# Side-chain replacements in a minibinder against prefoldin subunit beta

The binder covers a helical surface of archaeal prefoldin subunit beta, where leucine, isoleucine and phenylalanine side chains lie among amides and charged groups.

Target sequence: MNKETEKKIQQLQLLEQNLSNIIMQKQTFQMHLMENENALKELEKTNKNAYKIIGTIMISSAKEDLKKELKEQKEILDLRIKNLEKQEKNFKEKAEEIQKEVMKEIK

Starting binder, 84 residues: SEEEEKKAILRKLLELAKKLLAAEEKGDKEAFKKLAEEFRKVMKENPEVTKDIADIFEDLFLEGEYPKEVIQNAMAMIQVLLSE

Predicted starting complex, target first:
């Protein structure tokens, strides 16, 4: 196997490592989105003040302020997940391109 | 040559991304913002070179978690593009 093919295999390894990281990042944001959506659902069921946690401190907050904050967070989470899906697609497409080149060279 | 010009632009973006990552790790918001503006300018001036990485940097100016992850993912793709 020549040096150019070895270099392409190293590029594939880098791409695969980054794909694994992107998938982990996406899973983290999807979990936060689910938590956010669950919080919004529970908040809509109540007409009472609720509490939010800042670090280790719990603070009383008005329902409408929490609802606004959760909706803003949801928008950011949705956008981050969408961007991670684009990144995943870009890395997969580049990896496929390089893999096809490697397959031609070893046949 | 056109290929060498494309690689020079990618190297400049990689260096800016390294500085962005350093500024983020320090919590230096003013340096980060200035570097991000420079990064965006280079991307806008060179759309043919940067189209494959534009989506990765779309998040740079959103407040939230994981801004360094966006920078790191972009750096990885730039490194692959430079190795071609």
């Amino acid at each position: 196997m020549n040096k150019e093919t070895e270099k392409k295999i190293q590029q594939l390894q880098l791409l695969e490592q980054n794909l694994s990281n992107i998938i982990m990042q996406k899973q983290t944001f999807q979990m936060h989105l689910m938590e956010n959506e669950n919080a919004l659902k529970e908040l809509e069921k109540t007409n009472k003040n609720a509490y939010k946690i800042i670090g280790t401190i719990m603070i009383s907050s008005a329902k409408e302020d929490l609802k606004k904050e959760l909706k803003e967070q949801k928008e950011i989470l949705d956008l981050r997940i969408k961007n991670l899906e684009k990144q995943e697609k870009n890395f997969k497409e580049k990896a496929e391109e390089i893999q096809k080149e490697v397959m031609k060279e070893i046949k | 040559s056109e290929e060498e010009e494309k690689k020079a632009i990618l190297r400049k973006l990689l260096e800016l991304a390294k500085k962005l990552l350093a500024a983020e790790e320090k919590g230096d918001k003013e340096a980060f913002k200035k570097l991000a503006e420079e990064f965006r300018k280079v991307m806008k001036e060179n759309p043919e070179v940067t189209k494959d990485i534009a989506d990765i940097f779309e998040d740079l100016f959103l407040e939230g978690e994981y801004p360094k992850e966006v920078i790191q993912n972009a750096m990885a793709m730039i490194q692959v593009l430079l190795s071609e």

Initially, the binder's fourth helix lies against target Leu15, Ile22, Gln87 and Phe91, while its third helix and adjoining loops reach target Leu79, Asn83 and Lys86. All structures and effects on binding described here are computed, not measured. Each mutant is made from the best design so far, and only improvements are carried forward.

## Glu63Ala/Ala76Val

Binder Glu63, in a loop, has no stable target contact, while Ala76 in the fourth helix rests on target Phe91. When both replacements enter the starting design, predicted binding improves, and both are kept. Val76 adds contact with target Asn18, which also gains a hydrogen bond from binder Asn73, and Ala63 grazes target Leu79. Valine may fill the space better, but neither replacement is tested alone.

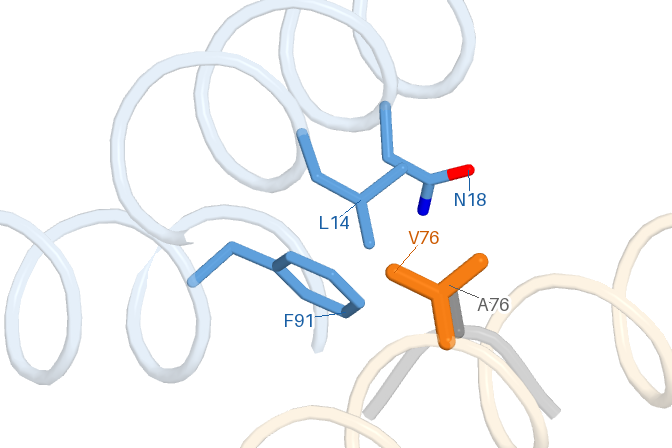
Ala76Val beside target Leu14, Asn18 and Phe91, with the old side chain gray, the new one orange and target residues blue. Each close-up shows one of several predicted models, with close polar atoms joined by dashes; only those that persist from model to model count as bonds in the text.

## Val76Thr

Binder Val76 sits against target Asn18 and Phe91. On this prediction, Val76Thr would make binding weaker. Threonine keeps both contacts, reaches target Leu14 and hydrogen-bonds to Asn18. That bond probably fails to repay the cost of burying a hydroxyl among nonpolar groups.

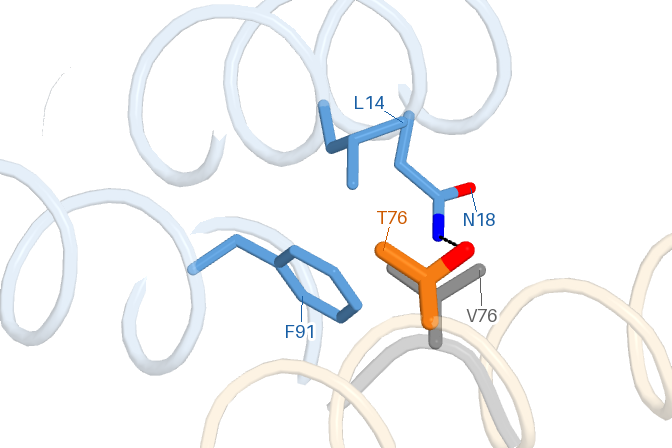
Val76Thr with target Leu14, Asn18 and Phe91.

## Phe57Gln

Phe57, in the binder's third helix, only brushes target Asn83. For the Phe57Gln mutant, modelled binding strength grows, and the replacement is retained. Gln57 settles against Asn83, and binder Glu69 gains a salt bridge to target Arg80, although binder Ile56 loses contacts. An amide may suit this polar patch better than an aromatic ring.

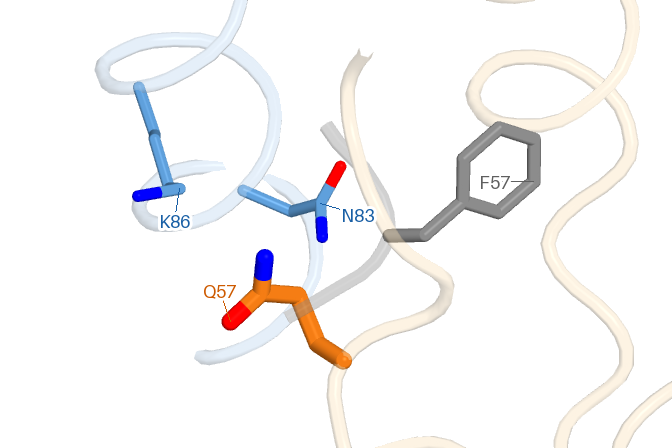
Phe57Gln with target Asn83 and Lys86, the old binder overlaid on the new pose.

## Met77Arg

Met77, in the binder's fourth helix, lies against target Leu15, Phe91 and Lys94. When Met77Arg is introduced, predicted binding declines sharply. The mutant cannot be placed reliably, so its contacts are unknown. A positive charge is plausibly unwelcome in a nonpolar site bordered by lysine.

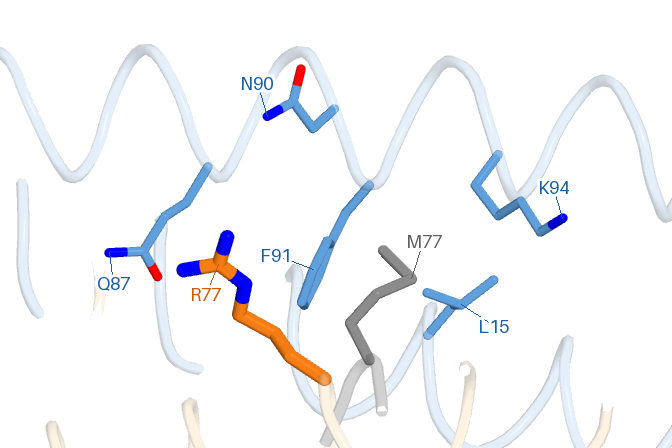
Met77Arg with target Leu15, Gln87, Asn90, Phe91 and Lys94.

## Glu24Ala

Glu24, in the binder's first helix, makes no lasting contact with the target. Glu24Ala is predicted to make binding stronger and joins the best design so far. Alanine also stays off the interface. Elsewhere, binder Ala54 gains contact with target Lys86 and Asn90, while Gln57 loses its packing and Glu69 its salt bridge. The effect appears indirect, and the contacts do not explain it.

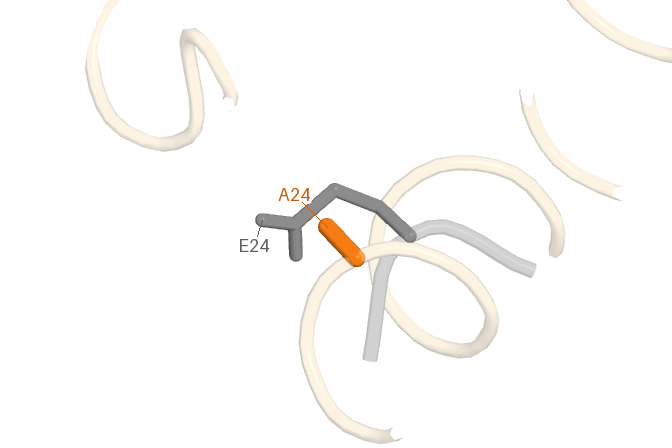
Glu24Ala, with no target residue close enough to draw.

## Asp59Asn

Asp59, in the binder's third helix, touches target Leu79, forms a salt bridge with Arg80 and hydrogen-bonds to Asn83. For the Asp59Asn mutant, computed binding strength stays about the same. Asn59 merely grazes Leu79, but binder Leu60 now meets target Leu79 and Arg80, perhaps offsetting the lost bonds.

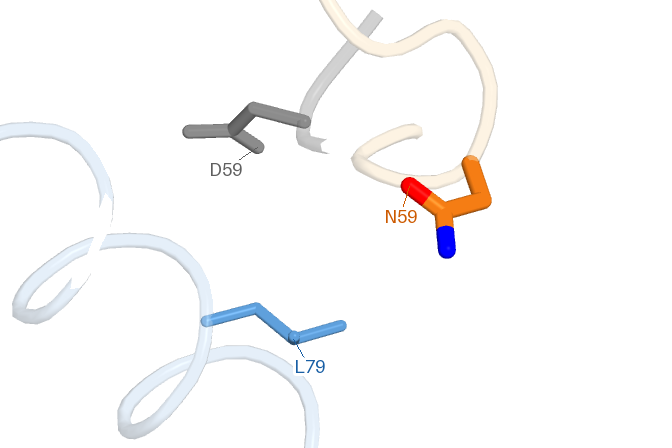
Asp59Asn with target Leu79, the old binder overlaid on the new pose.

## Pro67Lys

Pro67, in the loop before the binder's fourth helix, rests on target Arg80. When Pro67Lys is introduced, predicted binding falls steeply. Lysine finds no stable partner, and the binder shifts on the target. Proline's rigid ring may hold the loop in a shape that fits this surface.

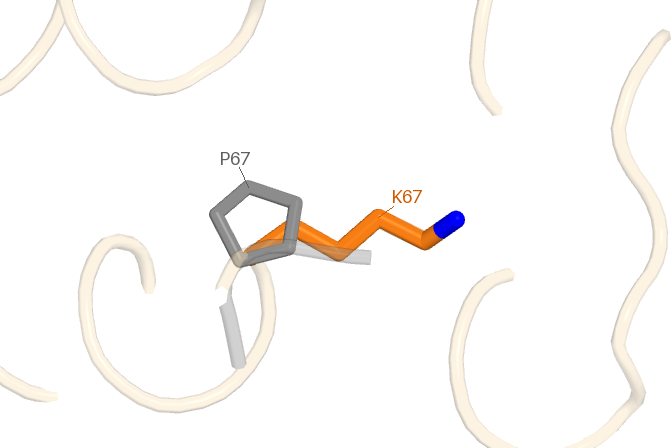
Pro67Lys, the old binder overlaid on the new pose, with no target residue close enough to draw.

## Ala54Tyr

Binder loop residue Ala54 contacts target Lys86, Gln87 and Asn90. On this prediction, Ala54Tyr would make little difference to binding. Tyrosine keeps the first two contacts and hydrogen-bonds to target Asn83, while binder Asp55 loses a backbone hydrogen bond to Lys86. The site seems to accommodate a ring, with gains and losses balancing.

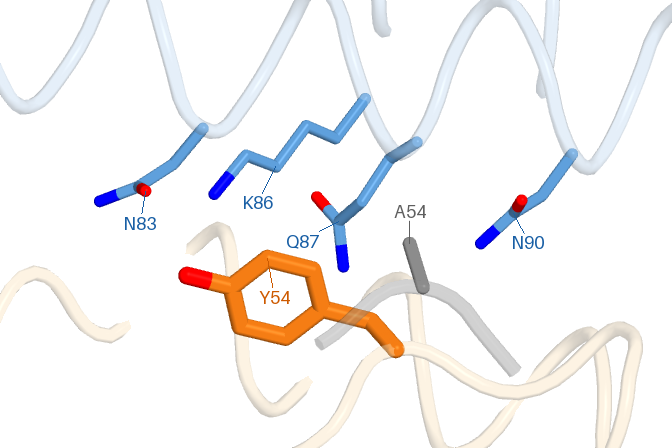
Ala54Tyr with target Asn83, Lys86, Gln87 and Asn90.

## Pro67Leu/Val76Ile

Binder Pro67 touches target Arg80, and binder Val76 touches target Leu14, Asn18 and Phe91. For this double mutant, predicted binding strength shrinks greatly. Ile76 keeps valine's partners, whereas Leu67 has no steady contact. Losing proline is the likelier cause, given Pro67Lys, but a cost from isoleucine cannot be excluded.

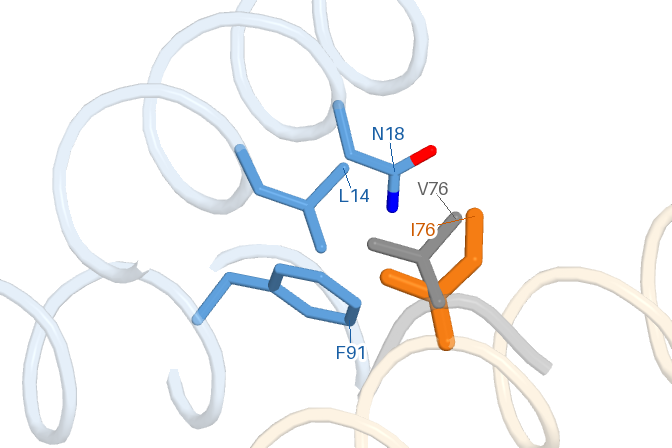
Val76Ile with target Leu14, Asn18 and Phe91.

## Asp59Glu

Binder Asp59 engages target Leu79, Arg80 and Asn83. When Asp59Glu lengthens the side chain, modelled binding holds roughly steady. Glutamate keeps the charge but loses the salt bridge and hydrogen bond, only skimming Leu79. Binder Leu60 again meets target Leu79 and Arg80 and may compensate.

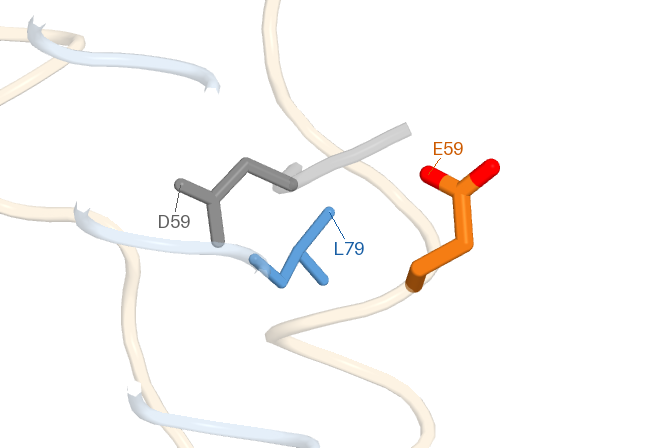
Asp59Glu with target Leu79, the old binder overlaid on the new pose.

## Asn73Phe/Val76Phe

In the binder's fourth helix, Asn73 hydrogen-bonds to target Asn18, Gln25 and Gln87 and touches Ile22, while Val76 meets target Leu14, Asn18 and Phe91. Together, the replacements are predicted to make binding far weaker. No reliable arrangement of the complex emerges. The rings may crowd the interface, and phenylalanine cannot reproduce asparagine's hydrogen bonds, but the two effects cannot be separated.

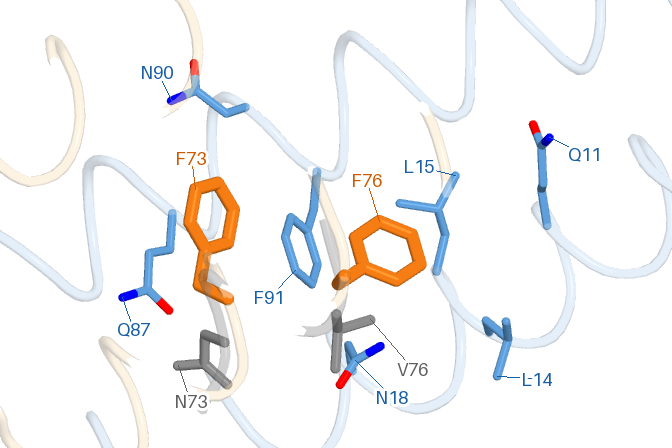
Asn73Phe/Val76Phe with target residues including Leu14, Asn18, Gln87 and Phe91.

## Asp59Ser

Binder Asp59 bonds with target Arg80 and Asn83 and lies against Leu79. For the Asp59Ser mutant, predicted binding strength persists. Serine retains only the hydrogen bond to Asn83, while binder Asp55 gains hydrogen bonds to target Gln87 and Asn90. The salt bridge appears dispensable, perhaps because neighbouring residues adjust.

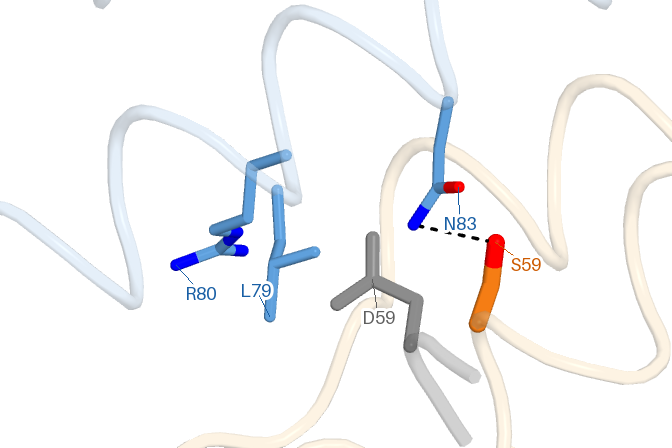
Asp59Ser with target Leu79, Arg80 and Asn83.

## Ile53Val

Binder loop residue Ile53 makes glancing contact with target Asn90. When Ile53Val is introduced, computed binding is essentially unchanged. Valine touches Asn90 just as lightly, suggesting that the extra carbon contributes little.

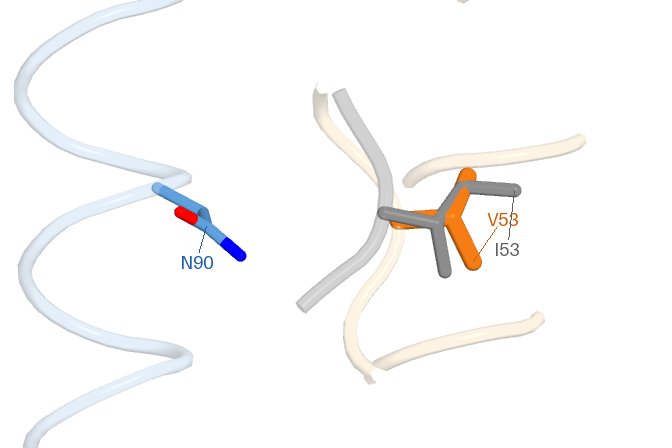
Ile53Val with target Asn90.

## Phe32Val

Phe32, in the binder's second helix, has no persistent target contact. On this prediction, Phe32Val would make binding much weaker. Valine has none either, but binder Ala54 and Asp55 lose contacts with target Lys86. Similar losses occur in neutral mutants, so they do not explain the drop. The ring may instead support the binder's own fold.

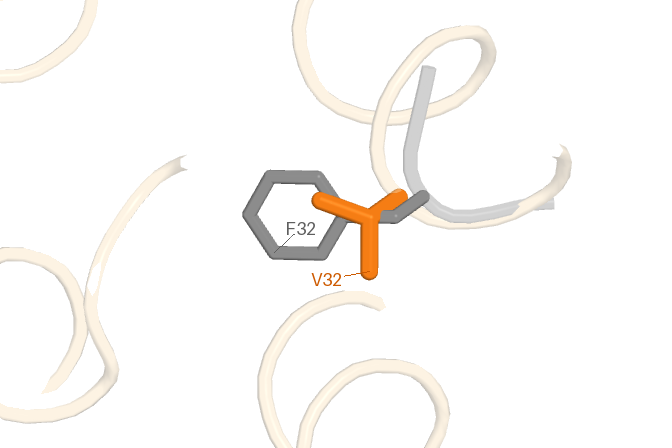
Phe32Val, the old binder overlaid on the new pose, with no target residue close enough to draw.

## Ala54Ser/Tyr66Trp

In the binder's loops, Ala54 meets target Lys86, Gln87 and Asn90, and Tyr66 brushes target Arg80. For this double mutant, expected binding strength remains about level. Ser54 contacts only Gln87, now with a hydrogen bond, and Trp66 still just brushes Arg80. Both sites seem tolerant, although opposing effects could cancel.

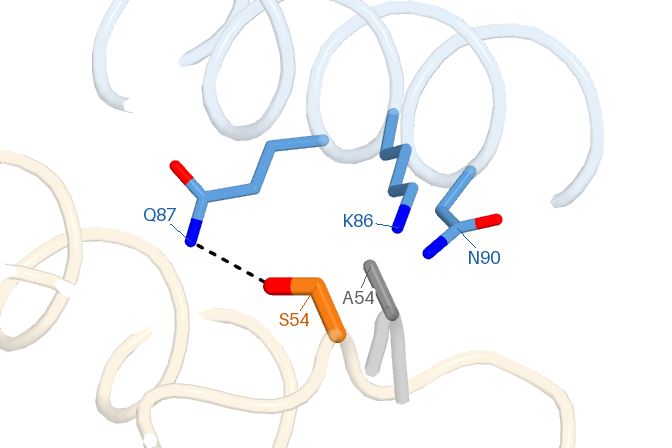
Ala54Ser with target Lys86, Gln87 and Asn90.

## Glu65Met

Binder loop residue Glu65 touches target Ile76 and makes a backbone hydrogen bond to target Arg80. When Glu65Met is introduced, predicted binding holds about steady. Methionine lies against both residues without that bond, so added packing may substitute for it.

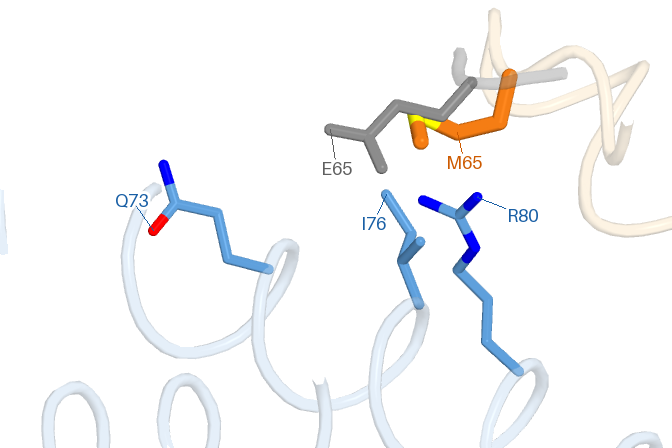
Glu65Met with target Gln73, Ile76 and Arg80.

## Met77Glu

Binder Met77 sits among target Leu15, Asn90, Phe91 and Lys94. Met77Glu is predicted to make binding far weaker. Glutamate hydrogen-bonds to Asn90 and still touches Phe91, but loses Leu15 and Lys94. Since arginine also fares badly, this site probably needs a nonpolar chain rather than either charge.

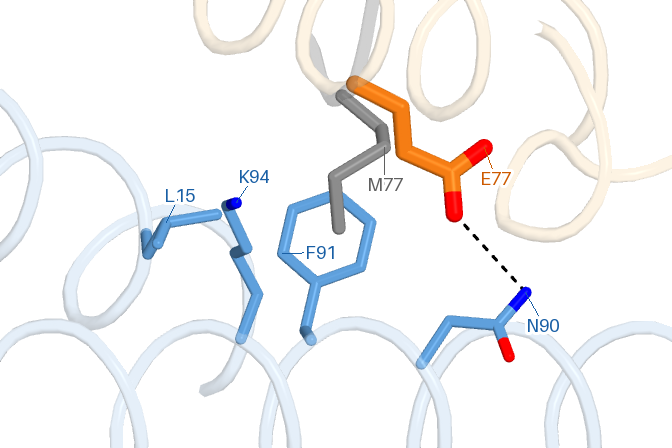
Met77Glu with target Leu15, Asn90, Phe91 and Lys94.

## Val70Ala

Val70, early in the binder's fourth helix, contacts target Asn83 and Leu84 and makes a backbone hydrogen bond to Gln87. For the Val70Ala mutant, modelled binding strength changes little. Alanine keeps the bond but loses the packing, possibly offset by new contacts from binder Leu60 and Glu69 to target Arg80.

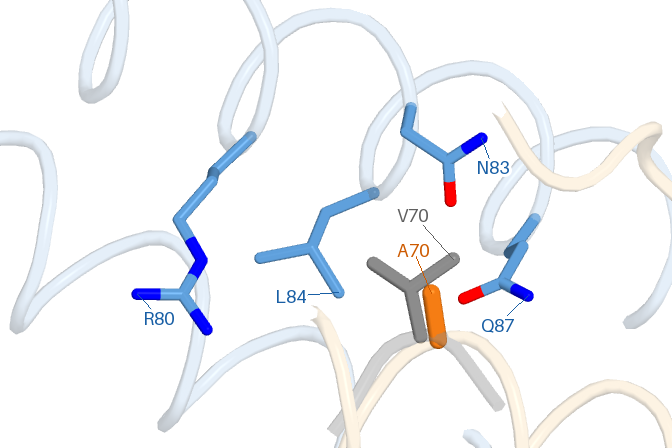
Val70Ala with target Arg80, Asn83, Leu84 and Gln87.

## The resulting design

The best design overall carries Glu24Ala/Phe57Gln/Glu63Ala/Ala76Val. It is predicted to bind far better than the starting design, and its interface is modelled with confidence.

Final sequence: SEEEEKKAILRKLLELAKKLLAAAEKGDKEAFKKLAEEFRKVMKENPEVTKDIADIQEDLFLAGEYPKEVIQNAMVMIQVLLSE

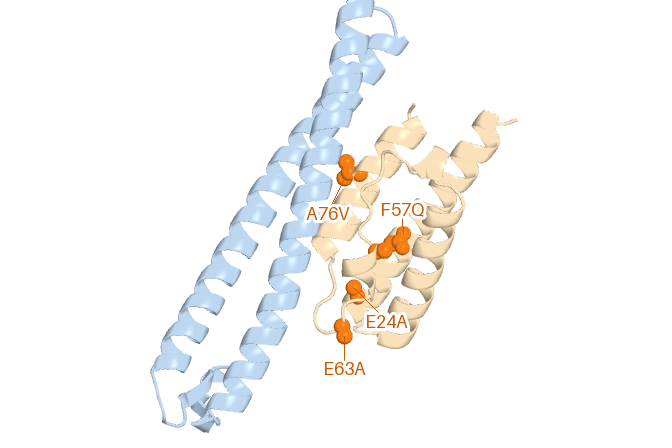
The final complex, with the target pale blue, the binder pale orange and side chains that differ from the start as orange spheres.

## What the predictions favor

The predictions favor a binder helix that covers the target's Leu14, Leu15 and Phe91 patch with nonpolar side chains: a compact valine at binder position 76 and a flexible methionine at 77. Beside them, binder Asn73 matches the amides of target Asn18, Gln25 and Gln87, although its contribution is not isolated. Proline is preferred at binder position 67, against target Arg80.

Among binder positions with little or no final target contact, the predictions favor glutamine over phenylalanine at 57, alanine over glutamate at 24, and phenylalanine over valine at 32. Binder positions 53, 54, 59, 65, 66 and 70 accept the replacements tried without clear benefit, and an added hydrogen bond does not by itself ensure better predicted binding.

The binder changes to avoid, on these predictions, are either charge at 77, a hydroxyl at 76, paired aromatic rings at 73 and 76, and the loss of Pro67 or Phe32.